Mutations in a nanobody directed at a Lachnospiraceae HPr family protein

The nanobody covered a patch of an HPr family phosphocarrier protein from a Lachnospiraceae bacterium, made up of a stretch near the N-terminus, a helix end with the loop that follows it, and the C-terminal tail. All structures and all changes in binding described here came from computation, not from experiment.

Target sequence: MVQKKMAIDITADLDRRPIAKLVQEASKFESTVYFEYKDKKVNAKSIMGMMTFISIMNRATAANDLIDVIVNGSDEEEAMKSIEAFFA

Starting nanobody sequence: QVQLVESGGGLVQAGGSLRLSCAASGFTSSIKNVAWYRQAPGKEREWVAAIPTGSGTPRYADSVKGRFTISRDNAKNTVYLQMNSLKPEDTAVYYCNVLVKIGSLLPSVYWGQGTQVTVSA

The two are predicted to dock like this:
């Protein structure tokens, strides 16, 4: 299991297409990928789950706060690097 | 690197006012959002207010709405927290932080050193 806290820069222009690309990217890996902020945890491979992630990202961004990225599986290091690249 | 210098803290009686400053240097054009946090003894650090550098409105925690005002002076790269009608429960170390985005690097959060605010009854 690999877990990292990440700062996320969300501008007001994030829409469903960027979310769909993030889900597609996470879905390339065998590992599970979750985002967690305070008491909310979402599956990065679920398009419906990730649509609620927009509100989580907005709250974290408004507070300059970090989001936990939790990756677990045989390809977890590669999956984490791919998630980091998406938000770079 | 981004450097943050906080100032304006001190001792004030309940009902009084203070203005905190957070002066930024280094990569200031890459700052996307500025926030104030506070931490009282024995409590977790809590978010107080934030102001985006682009479009968007200032935001406040419920406990400070109507009493605190966040503002910025872009010419001085400084963000202010005007604190009015202060209460003993506002006693805390106040921190500013910034979200910075530079090119293809991951976004980063930088913190100031903190300034003590003490509100006596």
């Amino acid at each position: 299991m690999v877990q990292k806290k990440m700062a996320i820069d969300i501008t007001a222009d994030l829409d469903r297409r960027p979310i769909a690309k993030l889900v597609q990217e996470a879905s390339k890996f065998e590992s599970t990928v979750y985002f967690e902020y305070k008491d909310k945890k979402v599956n990065a491979k679920s398009i419906m789950g990730m649509m609620t992630f927009i509100s989580i990202m907005n709250r974290a961004t408004a507070a300059n706060d970090l989001i936990d990225v939790i990756v677990n599986g045989s390809d977890e290091e590669e999956a984490m690097k791919s998630i980091e690249a998406f938000f770079a | 690197q981004v450097q943050l210098v906080e100032s304006g803290g001190g001792l004030v009686q309940a009902g009084g006012s203070l203005r905190l400053s957070c002066a930024a240097s280094g990569f200031t054009s890459s700052i996307k959002n500025v926030a104030w946090y506070r931490q009282a003894p024995g409590k977790e650090r809590e978010w107080v207010a934030a102001i985006p550098t682009g479009s968007g409105t200032p935001r406040y925690a419920d406990s400070v709405k109507g009493r605190f005002t966040i503002s910025r002076d872009n010419a001085k790269n400084t963000v202010y927290l005007q604190m009015n009608s202060l209460k003993p429960e506002d006693t805390a170390v106040y921190y500013c932080n910034v979200l910075v985005k530079i090119g293809s690097l991951l976004p980063s959060v930088y913190w100031g050193q903190g300034t003590q605010v003490t509100v006596s009854a």

Residues were numbered sequentially along each chain, not by an antibody scheme. At the start, the binder's Asn33, Ala35 and Asn97 surrounded target Asn64, while framework residues Tyr37 and Trp47 met target Ala63. The binder's CDR3 loop extended across target Ala7 to Asp9 and on to the tail. Each variant was made from and compared with the working design, the best sequence up to that point.

K32F and N33P, made together in CDR1, lowered predicted affinity sharply, and the complex could not be modelled reliably. Binder Lys32 had only grazed target Asp9, but Asn33 had hydrogen-bonded to Asn64 and to the backbone of Thr61 and Ala62. Proline has neither a side-chain amide nor a backbone NH, which may explain the loss, although the two mutations were not separated.

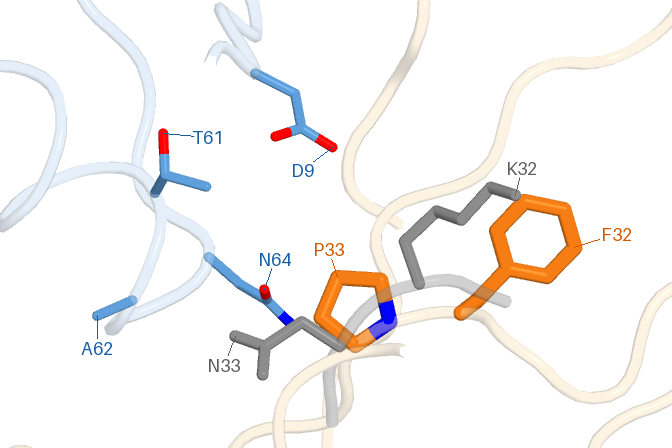
N33P and K32F near target Asp9, Thr61, Ala62 and Asn64, with old side chains in gray, new ones in orange and target residues in blue. The close-ups each come from a single predicted structure, whose polar contacts are dashed; some don't hold up in repeat predictions, and the text doesn't count them.

With V109Q in CDR3, predicted affinity was essentially unchanged. The valine had sat at the edge of target Ala7, Asn64 and Leu66, whereas glutamine hydrogen-bonded to the Asn64 backbone. The binder shifted, gaining contacts from Trp47 and Ala50 to target Ala62 but loosening the hold of Asn33 and Ala35 on Asn64. Gains and losses apparently cancelled.

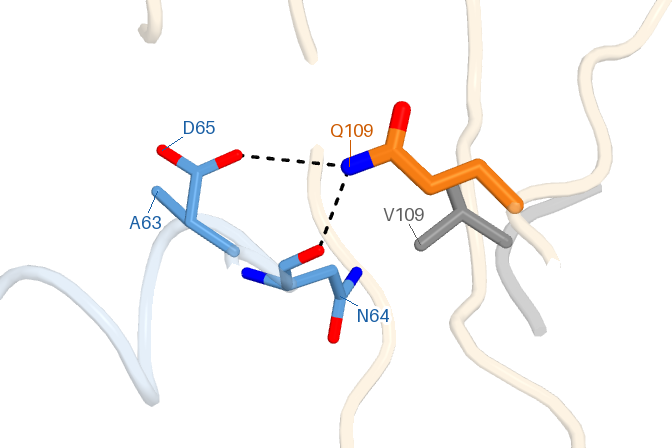
V109Q beside target Ala63, Asn64 and Asp65, with the old binder overlaid on the new pose.

The CDR3 pair N97L and L99E gave a much lower predicted affinity and no dependable binding mode. Binder Asn97 had packed against target Asn64 and hydrogen-bonded to it through both side chain and backbone, and Leu99 had rested on Asp9. Leucine cannot form the side-chain bond, and glutamate would bring a negative charge toward the aspartate. Either could have contributed.

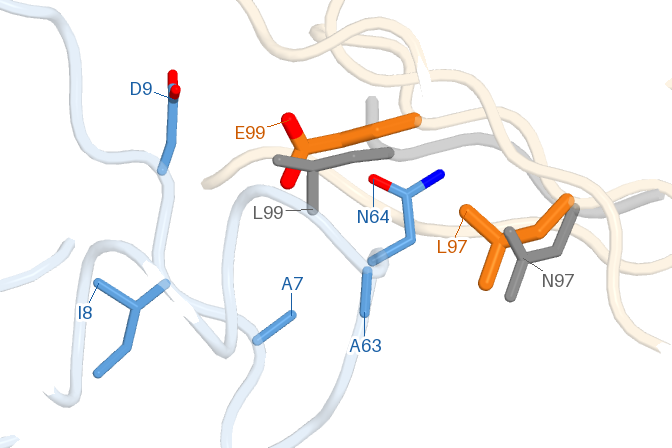
L99E and N97L overlaid on the earlier pose, with target Ala7, Ile8, Asp9, Ala63 and Asn64.

V98R, at the start of CDR3, reduced predicted affinity greatly and left the binder's placement uncertain. The valine had made only marginal contact with target Asn64, so lost contacts did not explain the result. A long, charged side chain may have disturbed the base of the loop.

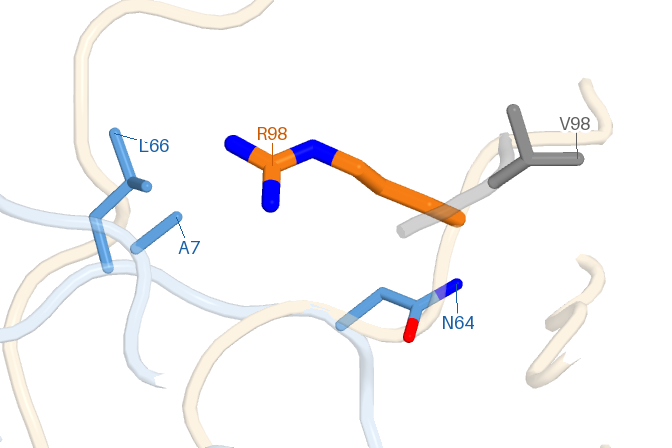
V98R overlaid on the earlier pose, with target Ala7, Asn64 and Leu66.

When N97V was combined with P107F, also in CDR3, predicted affinity fell steeply and no trustworthy complex emerged. Valine removed the amide that had bonded to target Asn64, while phenylalanine put a bulky ring where the compact proline had lain against Ala7, Ile8 and Asp9. Their separate effects could not be judged.

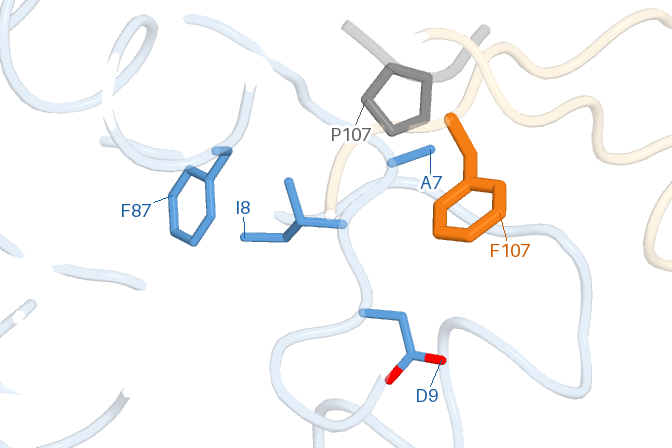
P107F beside target Ala7, Ile8, Asp9 and Phe87.

N97Y alone made predicted affinity far lower, again without a well-defined complex. Tyrosine can hydrogen-bond, but its hydroxyl lies at the far end of a large ring. It probably could neither fit the space beside target Asn64 nor reproduce the short reach of asparagine.

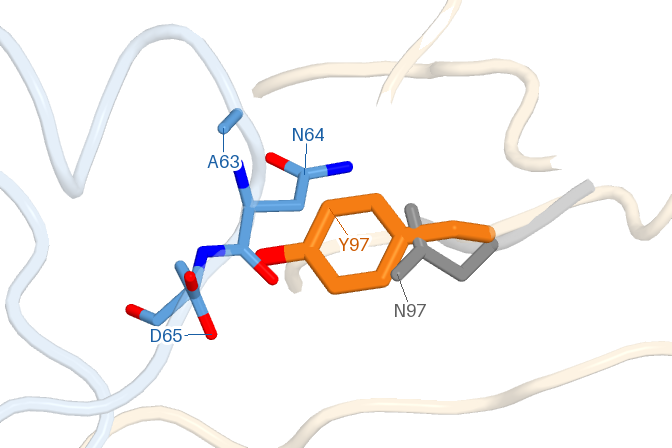
N97Y overlaid on the earlier pose, with target Ala63, Asn64 and Asp65.

A large drop in predicted affinity followed N97K with V98P, and the binding mode was unresolved. Lysine replaced the neutral partner of target Asn64 with a long, charged chain. Proline, at a position that had hardly met the target, may also have distorted the backbone next to it.

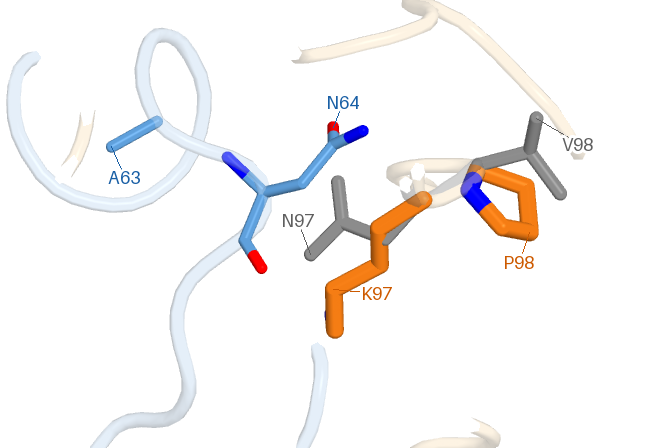
N97K and V98P overlaid on the earlier pose, with target Ala63 and Asn64.

N97L by itself also left predicted affinity much lower, with no reliable placement of the binder. This mutation was therefore sufficient for a loss like that seen when it accompanied L99E. Because leucine is close to asparagine in size and shape, the result suggested that hydrogen bonding to target Asn64 mattered, beyond simply filling the space.

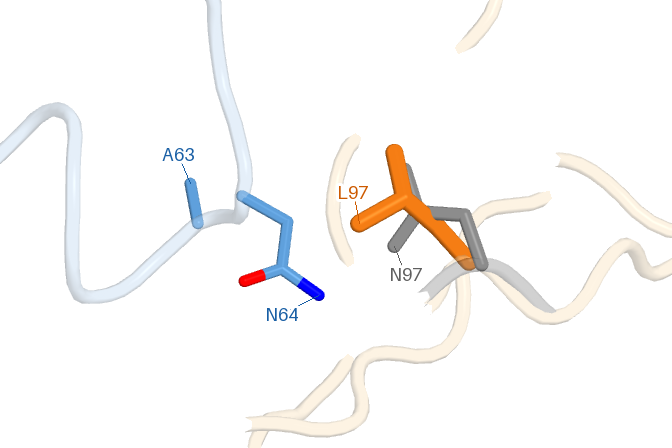
N97L overlaid on the earlier pose, with target Ala63 and Asn64.

For V109H, predicted affinity was far lower and the complex was poorly defined. The valine's light contacts with target Ala7, Asn64 and Leu66 offered little explanation. Polar glutamine had been tolerated here, so the rigid histidine ring was a likelier problem than polarity.

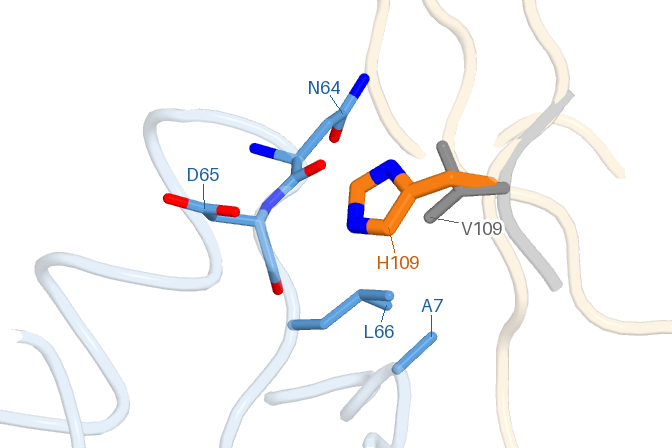
V109H overlaid on the earlier pose, with target Ala7, Asn64, Asp65 and Leu66.

L106V in CDR3 lowered predicted affinity, though less drastically. The leucine had packed against target Glu84, Phe87 and Ala88, whereas valine kept no consistent contact and was presumably too short to reach the tail. Binder Ala35 also lost its packing against target Asn64.

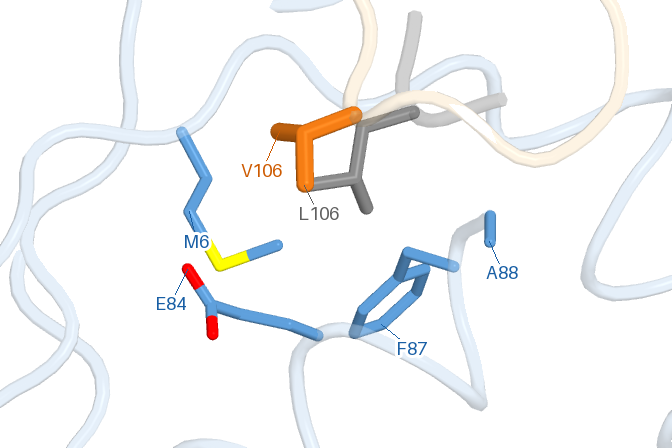
L106V near target Met6, Glu84, Phe87 and Ala88.

A35I, at the end of CDR1, cut predicted affinity heavily and yielded no credible complex. The alanine methyl group had lain directly against target Asn64. A larger, branched side chain probably crowded the space that Asn64 occupied between binder Asn33 and Asn97.

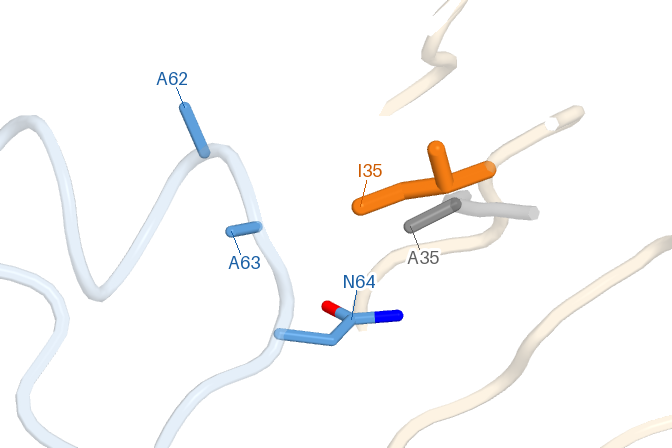
A35I beside target Ala62, Ala63 and Asn64.

With G103A and S104R in CDR3, predicted affinity was higher, and this variant became the working design. The contacts did not show why: position 103 had no persistent target contact before or after, and arginine, like serine, merely brushed target Ala88. Alanine may have stiffened the loop, or arginine may have suited the acidic residues in this region, but neither mutation was tested alone.

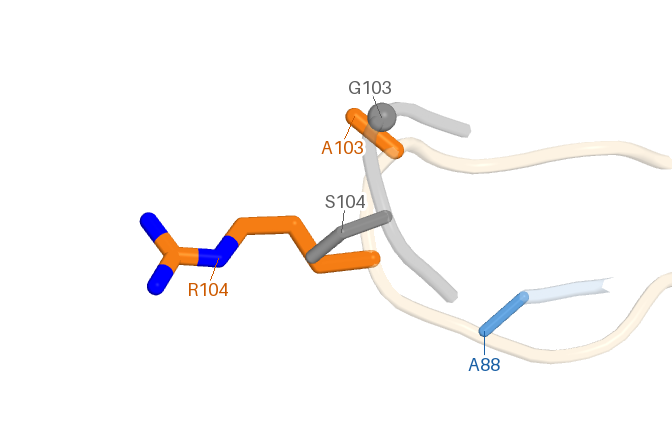
S104R and G103A near target Ala88.

V109I, made on this new background, left predicted affinity about level and was not kept. Isoleucine turned the valine's glancing contacts into packing against target Ala7, Asn64, Asp65 and Leu66. As with glutamine, closer contact at this position brought no evident benefit.

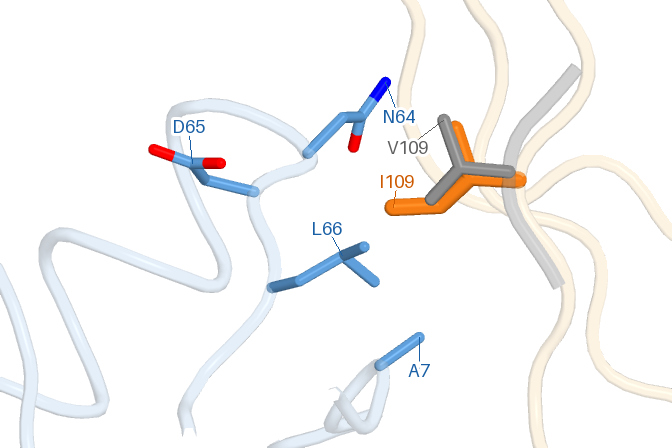
V109I beside target Ala7, Asn64, Asp65 and Leu66.

Predicted affinity was much lower when A50P in CDR2 was paired with V109A, and the binder found no convincing position. Both original residues had been peripheral, Ala50 near target Ala62 and Val109 near Ala7, Asn64 and Leu66. Proline may have disrupted the strand leading into CDR2, or alanine may have left a gap, but the contacts did not settle the cause.

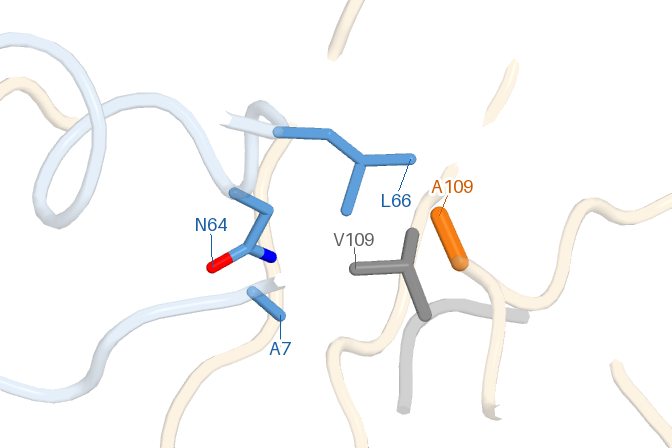
V109A overlaid on the earlier pose, with target Ala7, Asn64 and Leu66.

L106F resulted in a lower predicted affinity. The ring gave up the leucine's packing on the target's tail and only skimmed Glu84. Binder Trp47 and Ala50 gained contacts with target Ala62, and Leu99 moved from Asp9 to Ala7, but Ala35 and Asn97 no longer packed against Asn64. Since a smaller and a larger hydrophobic residue had both done worse, the site appeared to select for leucine's shape.

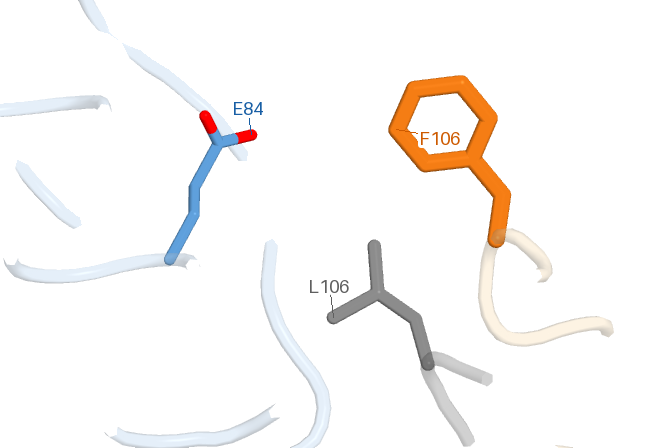
L106F near target Glu84, with the old binder overlaid on the new pose.

N33F in CDR1 brought predicted affinity down a long way, leaving no reliable model of the complex. Phenylalanine could not replace the asparagine's side-chain hydrogen bonds to target Thr61, Ala62 and Asn64, and it added considerable bulk. This single mutation supported the view that position 33 needed a small polar residue.

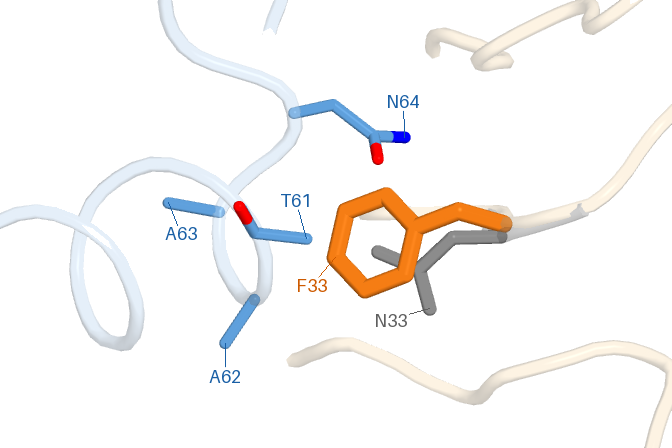
N33F overlaid on the earlier pose, with target Thr61, Ala62, Ala63 and Asn64.

P107N in CDR3 raised predicted affinity and was carried into the working design. Proline had packed against target Ala7 and Asp9, whereas the asparagine formed a backbone-to-backbone hydrogen bond with Ala7. The gain may have come from restoring the backbone NH that proline lacks. Elsewhere, binder Lys32 formed a salt bridge with target Asp9, Leu99 moved from Asp9 to Asn64, and Ala103 settled against Ala88. Binder Asn33 lost its bond to target Thr61, and Leu106 its packing on Glu84.

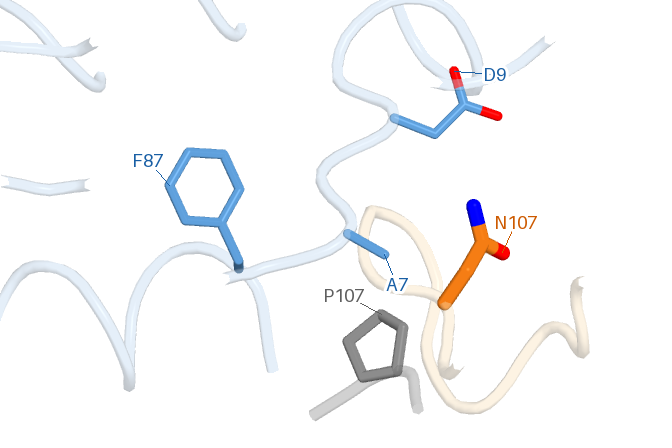
P107N beside target Ala7, Asp9 and Phe87.

L105D with S108R, both in CDR3, made predicted affinity far lower. The leucine had packed against target Ile10 and Phe87 and shared a backbone hydrogen bond with Asp9. Aspartate lost these contacts and lay near the like-charged Glu84, while arginine gave up the serine's faint contact with Ala7. The binder shifted, gaining contacts with target Thr61 and Ala62 but losing part of its grip on Asn64. Placing a charge on a hydrophobic patch seemed the likelier cause, though L105D was not isolated.

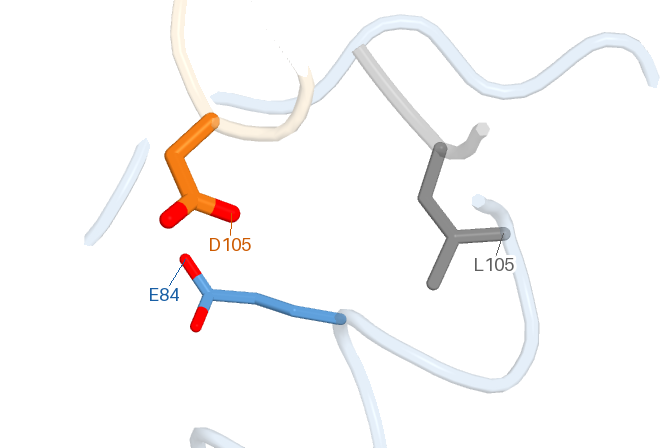
L105D near target Glu84, with the old binder overlaid on the new pose.

The best design overall carried G103A, S104R and P107N. Its predicted affinity was far higher than that of the starting nanobody, and its interface was modelled with confidence. In this complex, binder Arg104 formed a salt bridge with target Asp13, although it also lay near the positive Arg16, and Leu106 packed against Met6 and Phe87.

Final nanobody sequence: QVQLVESGGGLVQAGGSLRLSCAASGFTSSIKNVAWYRQAPGKEREWVAAIPTGSGTPRYADSVKGRFTISRDNAKNTVYLQMNSLKPEDTAVYYCNVLVKIARLLNSVYWGQGTQVTVSA

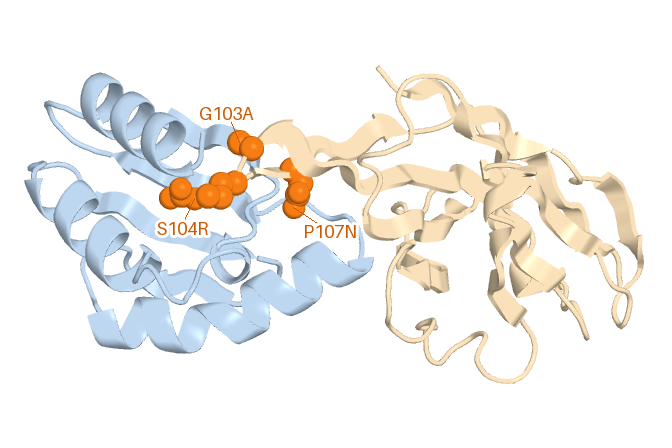
The whole final complex, with the target in pale blue, the binder in pale orange and side chains that differ from the start as orange spheres.

The predictions favored a close-fitting polar site for target Asn64, built from binder Asn33 and Asn97 with a small alanine at position 35, and flanked by Tyr37 and Trp47 against target Ala63. They also favored a CDR3 that paired its backbone with target Ala7 and Asp9, using asparagine rather than proline at position 107, and that laid leucines at 105 and 106 on the hydrophobic patch of Met6, Ile10 and Phe87. In the best model, binder Lys32 and Arg104 supplied positive charges for target Asp9 and Asp13, with alanine at 103, though their individual contributions were not established. Position 109 accepted valine, isoleucine or glutamine. The predictions argued against bulky or nonpolar replacements around target Asn64, arginine at 98, histidine at 109, and valine or phenylalanine at 106. Less certainly, because they were tried only in pairs, prolines at 33, 50 and 98 and acidic residues facing target Asp9 or Glu84 were also disfavored.